Scientist: The target is a polymerase/histidinol phosphatase N-terminal domain-containing protein from Oscillospiraceae.

Target sequence: MKAAYDLHIHSSISPCADDDMTPNNIVNMCLLKGLDVIAVTDHNSCANVQAIVNCAKATSLLVIPGMEIETAEEIHVVCLFPDMQRALEMQNIVYSRLPDIRNNEEVFGRQLILDEKDNLICKEKRLLLTAAAMTVNEVFEIVGNKMGGLAIPAHIDRQANSIISSLGVLPEDIDISCVEISGKNIESTVIAKDFRFKDIKRICSSDAHYLWNIHEREYFIELESLTIKAVIKALGTGK

Starting binder: MISEQFIRFVILVINRIMKFLEDDSDDDDDDERRFFLRILKRVLEVINPDDDFDEDIKAKIERLIRELQ

Co-folded model of the target and the binder:
């Protein structure tokens, strides 16, 4: 089946995201835009994901547990997990490796943890917009090999926080099955010249921080079924 | 049943579209105009079966659809 997707959406816990990126608003906008599958991938956290899953439960929308991890190399990696248990286990690991820096809402914005009715539960006091003490290799090993999830280098066509701009080339010692491109034109000089990219799957997700920036029904993946397992298989090495 | 959260979401959509209609614009506005029309029509599909839905909000949606057409 052909599934419309957006696998890189930030919610109200991401300090750079709009406070209106609430569980209900995200699910309602994704349904109105005709998306079939999404992932909410907040900076170094999945604390709003369960509420978003709950909002989507009686709908046609598949929500994949996820987060956007910033590695020690300052690389952003979209991580997808087979279930909430794995996502929460990874959040505990990431949290233990964040620097002890308190958020400053005037500088970075609020970090709101909400329930499925969009009520404020609490604010995350640690600044999430920091690099975790984890290498990109460790993220791929834990998320992919140990947890059965999928690690996707984010917006590799951007200068900021991309695996290519930080490292110069794709690392040879990790298996990258999928990358995210932020622009509709996926031909860059670096990407076109690296033969390893010819066998790597490419997705285009919004990196939405505002409701209106969530993608329209324009980008599709071929799935065996509308399930988390099928998405990870389709974008992983097993397809 | 239409939830309080969905009503608040609809109000956000209405306010965004009203702001869009107040601005001077160029060629990009045609695509955004069609997007807003599509959203408002889908919102009506959700609320029309609910006879108890706020008539003032519904009338506002219908007015915005006419202005965007």
């Amino acid at each position: 089946m052909k599934a419309a997707y957006d696998l890189h959406i930030h919610s109200s816990i991401s300090p750079c995201a709009d406070d209106d990126m609430t569980p209900n608003n995200i699910v309602n906008m994704c349904l109105l835009k005709g998306l079939d599958v999404i992932a909410v991938t907040d900076h170094n956290s999945c604390a709003n994901v369960q509420a978003i899953v709950n909002c989507a439960k009686a709908t046609s929308l598949l929500v994949i547990p996820g987060m956007e991890i910033e590695t020690a190399e300052e690389i952003h990696v979209v991580c997808l997990f087979p279930d909430m248990q794995r996502a929460l286990e990874m959040q505990n690991i990431v949290y233990s490796r964040l620097p002890d820096i308190r958020n400053n809402e005037e500088v970075f914005g609020r970090q709101l943890i909400l329930d499925e009715k969009d009520n404020l539960i609490c604010k995350e006091k640690r600044l999430l917009l920091t690099a975790a003490a984890m290498t990109v290799n460790e993220v791929f090993e834990i998320v992919g090999n140990k947890m059965g999830g999928l690690a996707i280098p984010a917006h590799i066509d951007r200068q900021a926080n991309s695996i290519i701009s930080s490292l110069g080339v794709l690392p040879e010692d990790i298996d990258i099955s999928c990358v995210e491109i932020s622009g509709k034109n996926i031909e860059s000089t670096v990407i076109a010249k690296d033969f390893r990219f010819k066998d790597i799957k490419r997705i285009c997700s919004s990196d939405a921080h505002y409701l209106w920036n969530i993608h329209e029904r324009e980008y599709f993946i071929e799935l065996e079924s509308l399930t988390i397992k099928a998405v990870i298989k389709a974008l992983g090495t097993g397809k | 049943m239409i939830s309080e959260q969905f009503i608040r979401f609809v109000i956000l959509v209405i306010n965004r579209i009203m702001k869009f209609l107040e601005d001077d614009s160029d060629d990009d506005d045609d695509d955004e105009r069609r997007f807003f029309l599509r959203i408002l029509k889908r919102v009506l599909e959700v609320i029309n079966p609910d006879d108890d839905f706020d008539e003032d909000i519904k009338a506002k949606i219908e007015r915005l659809i006419r202005e965007l057409q």

Colleague: However plausible, the structures and binding effects here are all computed, not measured.

Scientist: The first variant puts isoleucine in place of Val43, which grazes the target's Leu32 from the binder's second helix. What does that do to affinity?

Colleague: Raises it, by prediction. Ile43 packs against Leu32, its extra carbon probably closing a gap between hydrophobic side chains. This becomes the reference.

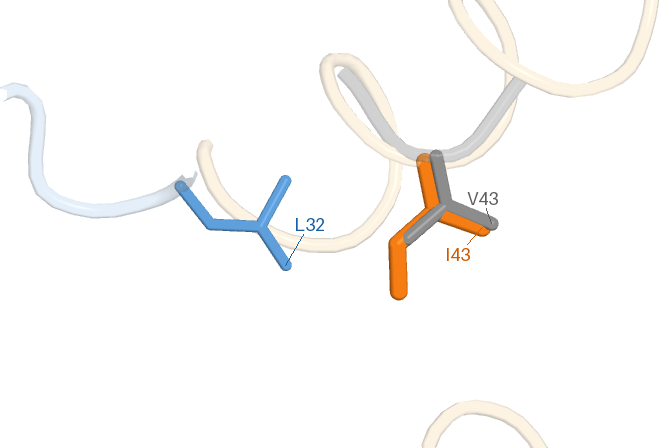
Isoleucine in place of Val43 beside target Leu32, with the old side chain gray, the new one orange and target residues blue. The close-ups each come from a single predicted structure, whose polar contacts are dashed; a bond that most other predictions lack is treated as absent in the text.

Scientist: Binder Phe35, on the same helix, rests against target Lys33 and Glu216. Would you expect tyrosine there to destabilise the complex?

Colleague: Yes, the complex is likely destabilised. Tyr35 keeps both contacts, hydrogen-bonds to Lys33 and reaches target Trp212, so the contacts don't explain the loss. The reference stands.

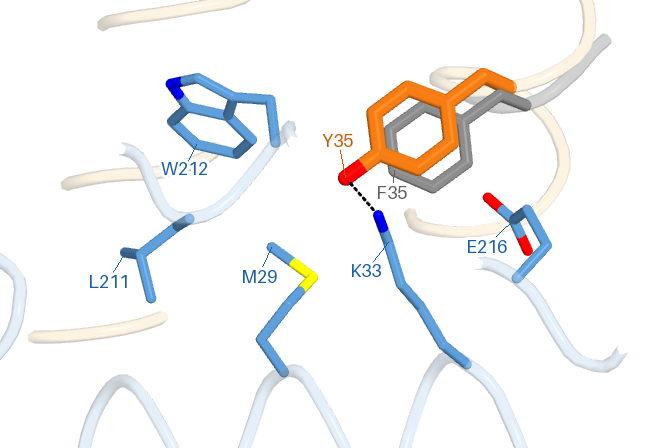
Tyrosine in place of Phe35, with target Met29, Lys33, Leu211, Trp212 and Glu216.

Scientist: Arg16, on the binder's first helix, lies against target Trp212. Would phenylalanine in its place compromise the hold?

Colleague: Yes, it likely would. Phe16 still meets Trp212, which gains the binder's Phe35 as a contact but loses its Leu12. Arginine's positive charge may suit the tryptophan ring better.

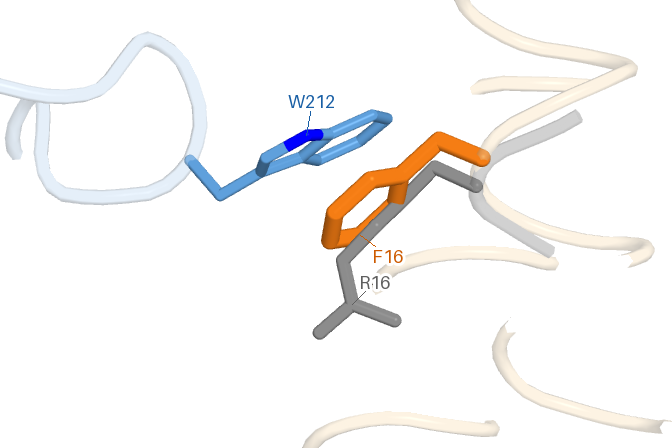
Phenylalanine in place of Arg16, with target Trp212.

Scientist: What does methionine in place of Arg16, against that same tryptophan, do to affinity?

Colleague: Lowers the predicted affinity. Met16 touches Trp212, but binder Leu12 and Val13 no longer do. A long, flexible chain apparently isn't enough, so arginine stays.

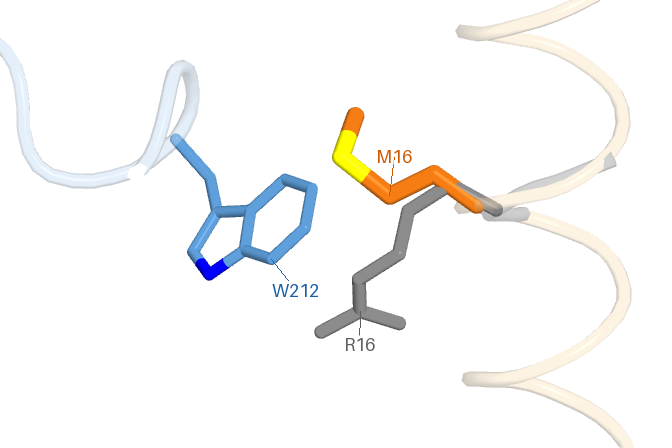
Methionine in place of Arg16, with target Trp212.

Scientist: Leu12, on the binder's first helix, touches target Asp20 and Trp212. Would valine there destabilise the complex?

Colleague: No, stability likely stays about the same. The shorter Val12 keeps Asp20 and loses Trp212, suggesting that this contact matters little. The reference keeps leucine.

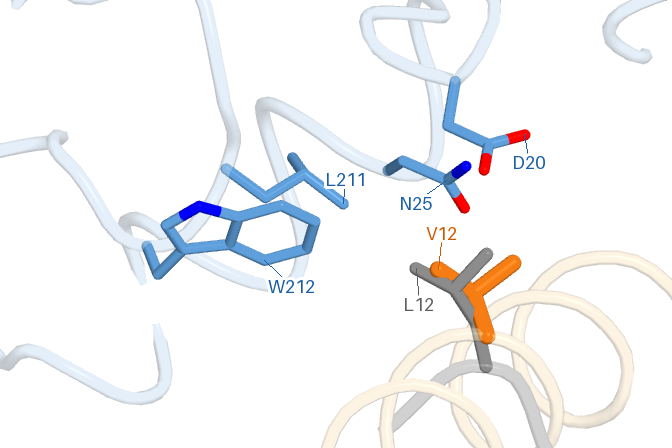
Valine in place of Leu12, with target Asp20, Asn25, Leu211 and Trp212.

Scientist: Ile39, on the binder's second helix, packs against target Leu32. Would aspartate in its place compromise the hold?

Colleague: Unlikely; the hold would probably tighten. Asp39 still touches Leu32, while binder Leu12 leaves Trp212 and Phe35 leaves Lys33. A negative charge may suit the neighbourhood of the target's Lys33, though no salt bridge appears in this model. This is the new reference.

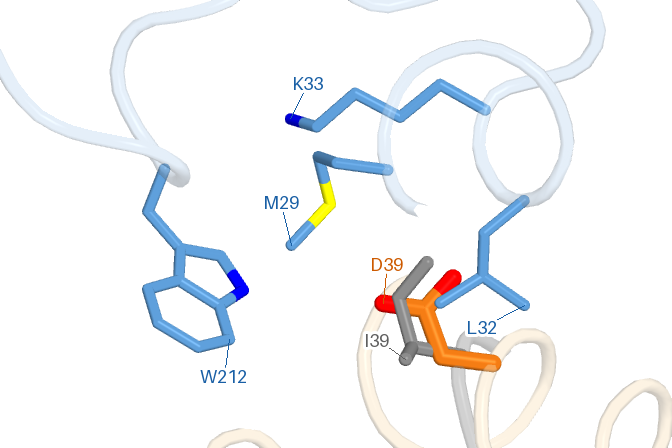
Aspartate in place of Ile39, with target Met29, Leu32, Lys33 and Trp212.

Scientist: Asp28, on the binder's second helix, makes no lasting contact with the target. What does glutamate there do to affinity?

Colleague: Nothing meaningful; predicted affinity holds steady. Glu28 keeps the charge and makes no lasting contact either. The swap isn't kept.

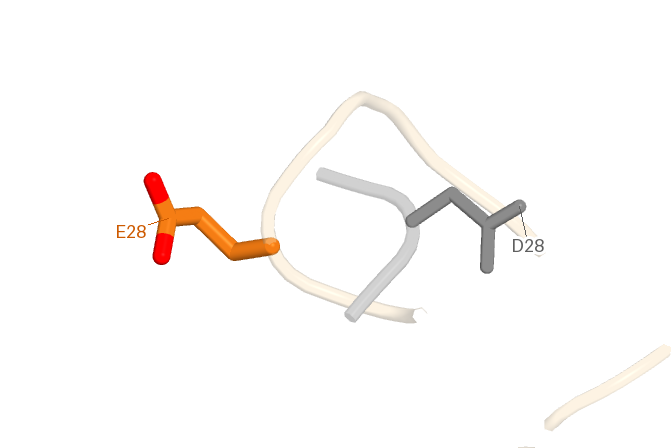
Glutamate in place of Asp28, with the old binder laid onto the new pose and no target residue close enough to draw.

Scientist: Would you expect aspartate in place of Arg16, the binder residue against target Trp212, to destabilise the complex?

Colleague: Yes, that is the prediction. Asp16 still touches Trp212, but a short, negative side chain is probably a poor partner for an electron-rich ring. Binder Arg38 also comes close to the like-charged target Lys33.

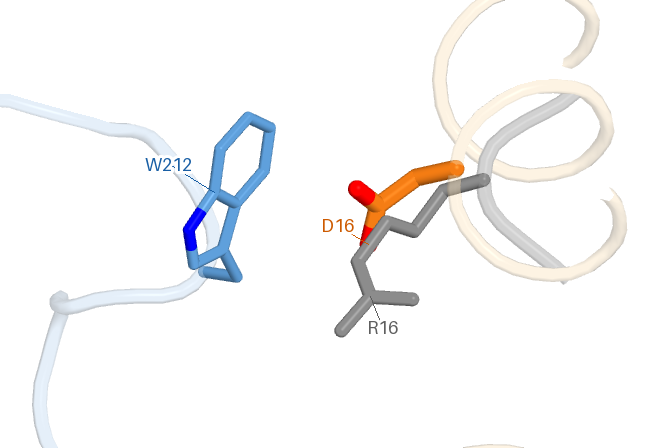
Aspartate in place of Arg16, with target Trp212.

Scientist: Phe9, on the binder's first helix, packs against Asn25, Asn28, Met29 and Leu32 on a target helix. Would arginine there compromise the hold?

Colleague: Yes, likely severely. No reliable pose emerges, so the new contacts are unknown. Presumably a charged side chain can't replace the ring against Met29 and Leu32.

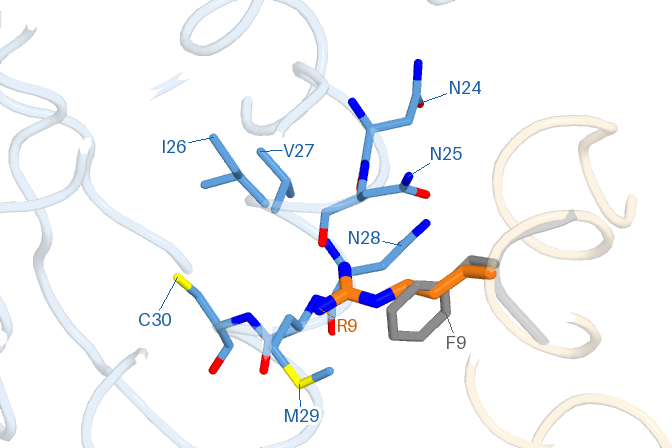
Arginine in place of Phe9, laid onto the earlier design's pose, with the target stretch from Asn24 to Cys30.

Scientist: What does leucine in place of Arg16, which rests on target Trp212, do to affinity?

Colleague: It is predicted to fall. Leu16 keeps that contact, and binder Asp39 gains a salt bridge with target Lys33, yet the reference still does better. Hydrophobic contact alone seems insufficient at position 16.

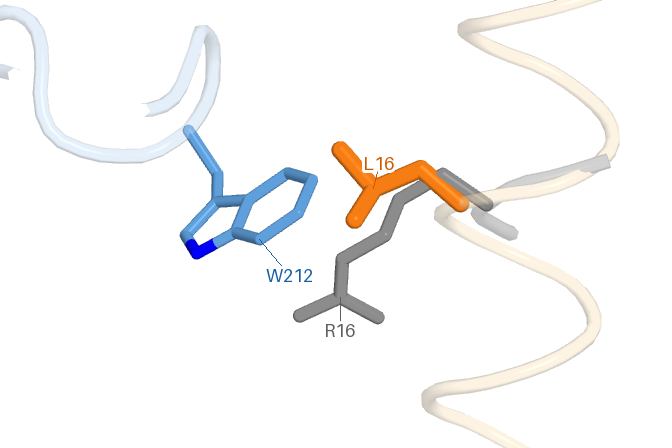
Leucine in place of Arg16, with target Trp212.

Scientist: Binder Asp39 touches target Leu32. Would methionine in its place destabilise the complex?

Colleague: Yes, it is likely destabilised. Met39 reaches target Met29 as well as Leu32, and binder Phe35 regains Lys33. Still, aspartate outdoes both methionine and isoleucine, hinting that charge counts for more than packing here.

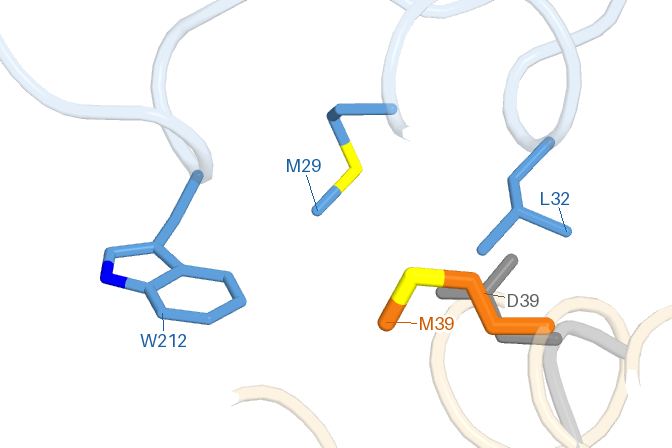
Methionine in place of Asp39, with target Met29, Leu32 and Trp212.

Scientist: Would tyrosine in place of Phe9, the binder ring against target Asn25, Asn28, Met29 and Leu32, compromise the hold?

Colleague: Yes, the predicted loss is large, and the binder's position becomes uncertain. Only a hydroxyl is added, so the site may tolerate neither extra length nor polarity, which would also fit the arginine result. Phe9 stays.

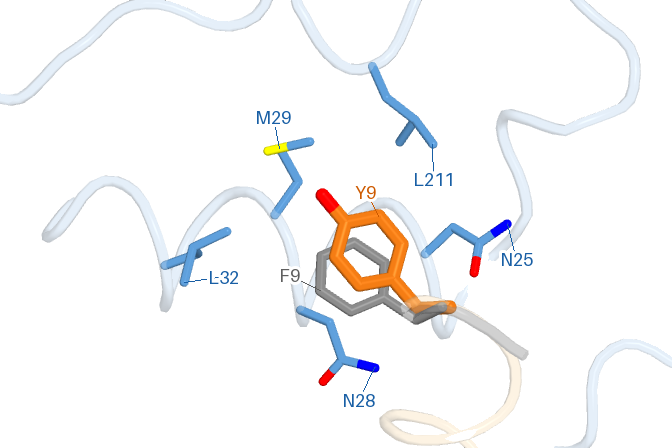
Tyrosine in place of Phe9, with target Asn25, Asn28, Met29, Leu32 and Leu211.

Scientist: This variant combines histidine in place of Arg16, glutamate in place of Met18, leucine in place of Asp30 and isoleucine in place of Phe35. Arg16 touches target Trp212, Phe35 touches target Glu216, and the other two have no persistent contact. What happens to affinity?

Colleague: It is predicted to rise, and all four swaps enter the reference. His16 and Ile35 keep those partners, Glu18 and Leu30 make no lasting contact, and binder Arg38 nears target Lys33. Histidine's polar ring may suit tryptophan, but the contacts don't explain the gain, and no single swap can be credited.

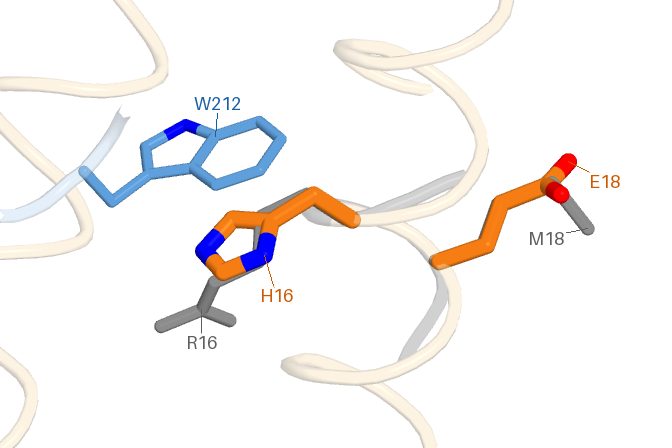
Histidine in place of Arg16 and glutamate in place of Met18, with target Trp212.

Scientist: Arg38, on the binder's second helix, forms a salt bridge with target Glu216 and sits near the positive Lys33. Would methionine there destabilise the complex?

Colleague: No, stability is likely about the same. Met38 has no steady partner, but binder Asp39 pairs with Lys33, Val13 touches Trp212 and His16 hydrogen-bonds to it. These gains and the relieved repulsion may offset the lost bridge. The reference stands.

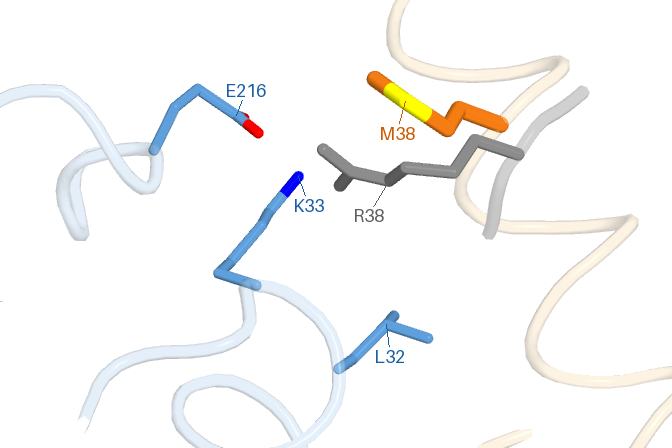
Methionine in place of Arg38, with target Leu32, Lys33 and Glu216.

Scientist: Would histidine in place of Arg38, between target Lys33 and Glu216, compromise the hold?

Colleague: Unlikely; the hold probably stays the same. His38 loses both interactions. Binder Asp39 pairs with Lys33 but nears the negative Glu216, and binder Arg42 hydrogen-bonds to the backbone of target Leu31. Gains and losses seem to cancel, and arginine remains.

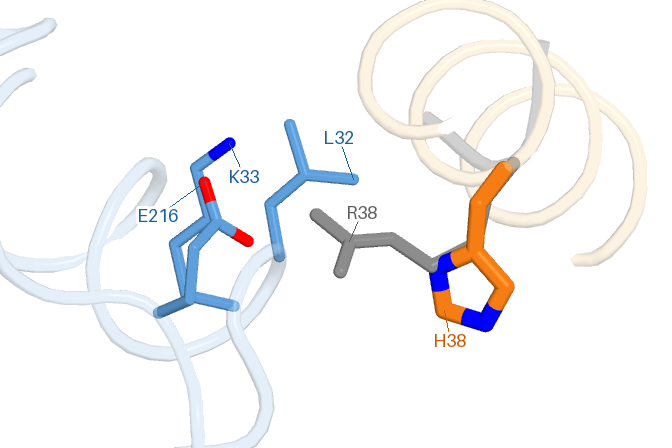
Histidine in place of Arg38, with target Leu32, Lys33 and Glu216.

Scientist: Which design is best overall?

Colleague: The one with His16, Glu18, Leu30, Ile35, Asp39 and Ile43. It is predicted to bind far better than the start, with a confidently modelled interface.

Final binder: MISEQFIRFVILVINHIEKFLEDDSDDDDLDERRIFLRDLKRILEVINPDDDFDEDIKAKIERLIRELQ

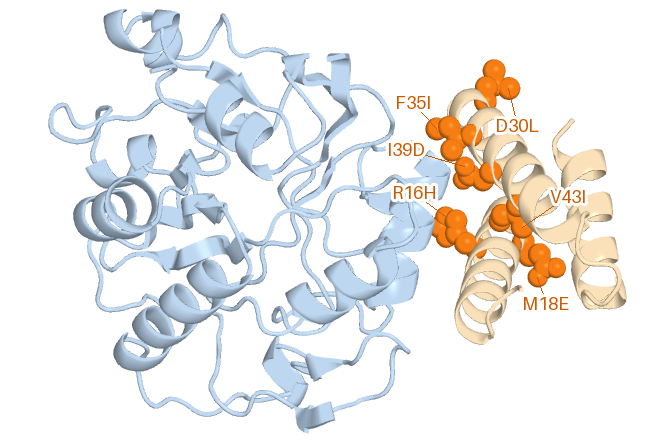
The final complex, with the target pale blue, the binder pale orange and side chains that differ from the start as orange spheres.

Scientist: What does this target want from a binder?

Colleague: The predictions favor phenylalanine at binder position 9, against target Asn25, Asn28, Met29 and Leu32. Around Leu32 they favor isoleucine over valine at 43, and aspartate over isoleucine or methionine at 39. Binder Gln5 and Arg42 hydrogen-bond to the backbones of target Lys117 and Leu32 respectively, and Phe6 rests on Asn28, though none of these three is varied.

Against Trp212, position 16 does best with arginine or, alongside other swaps, histidine. Position 35 takes phenylalanine or, in that same combination, isoleucine. Positions 12, 28 and 38 tolerate the swaps tried. The predictions argue against phenylalanine, methionine, leucine or aspartate at 16, tyrosine at 35 and, above all, arginine or tyrosine at 9.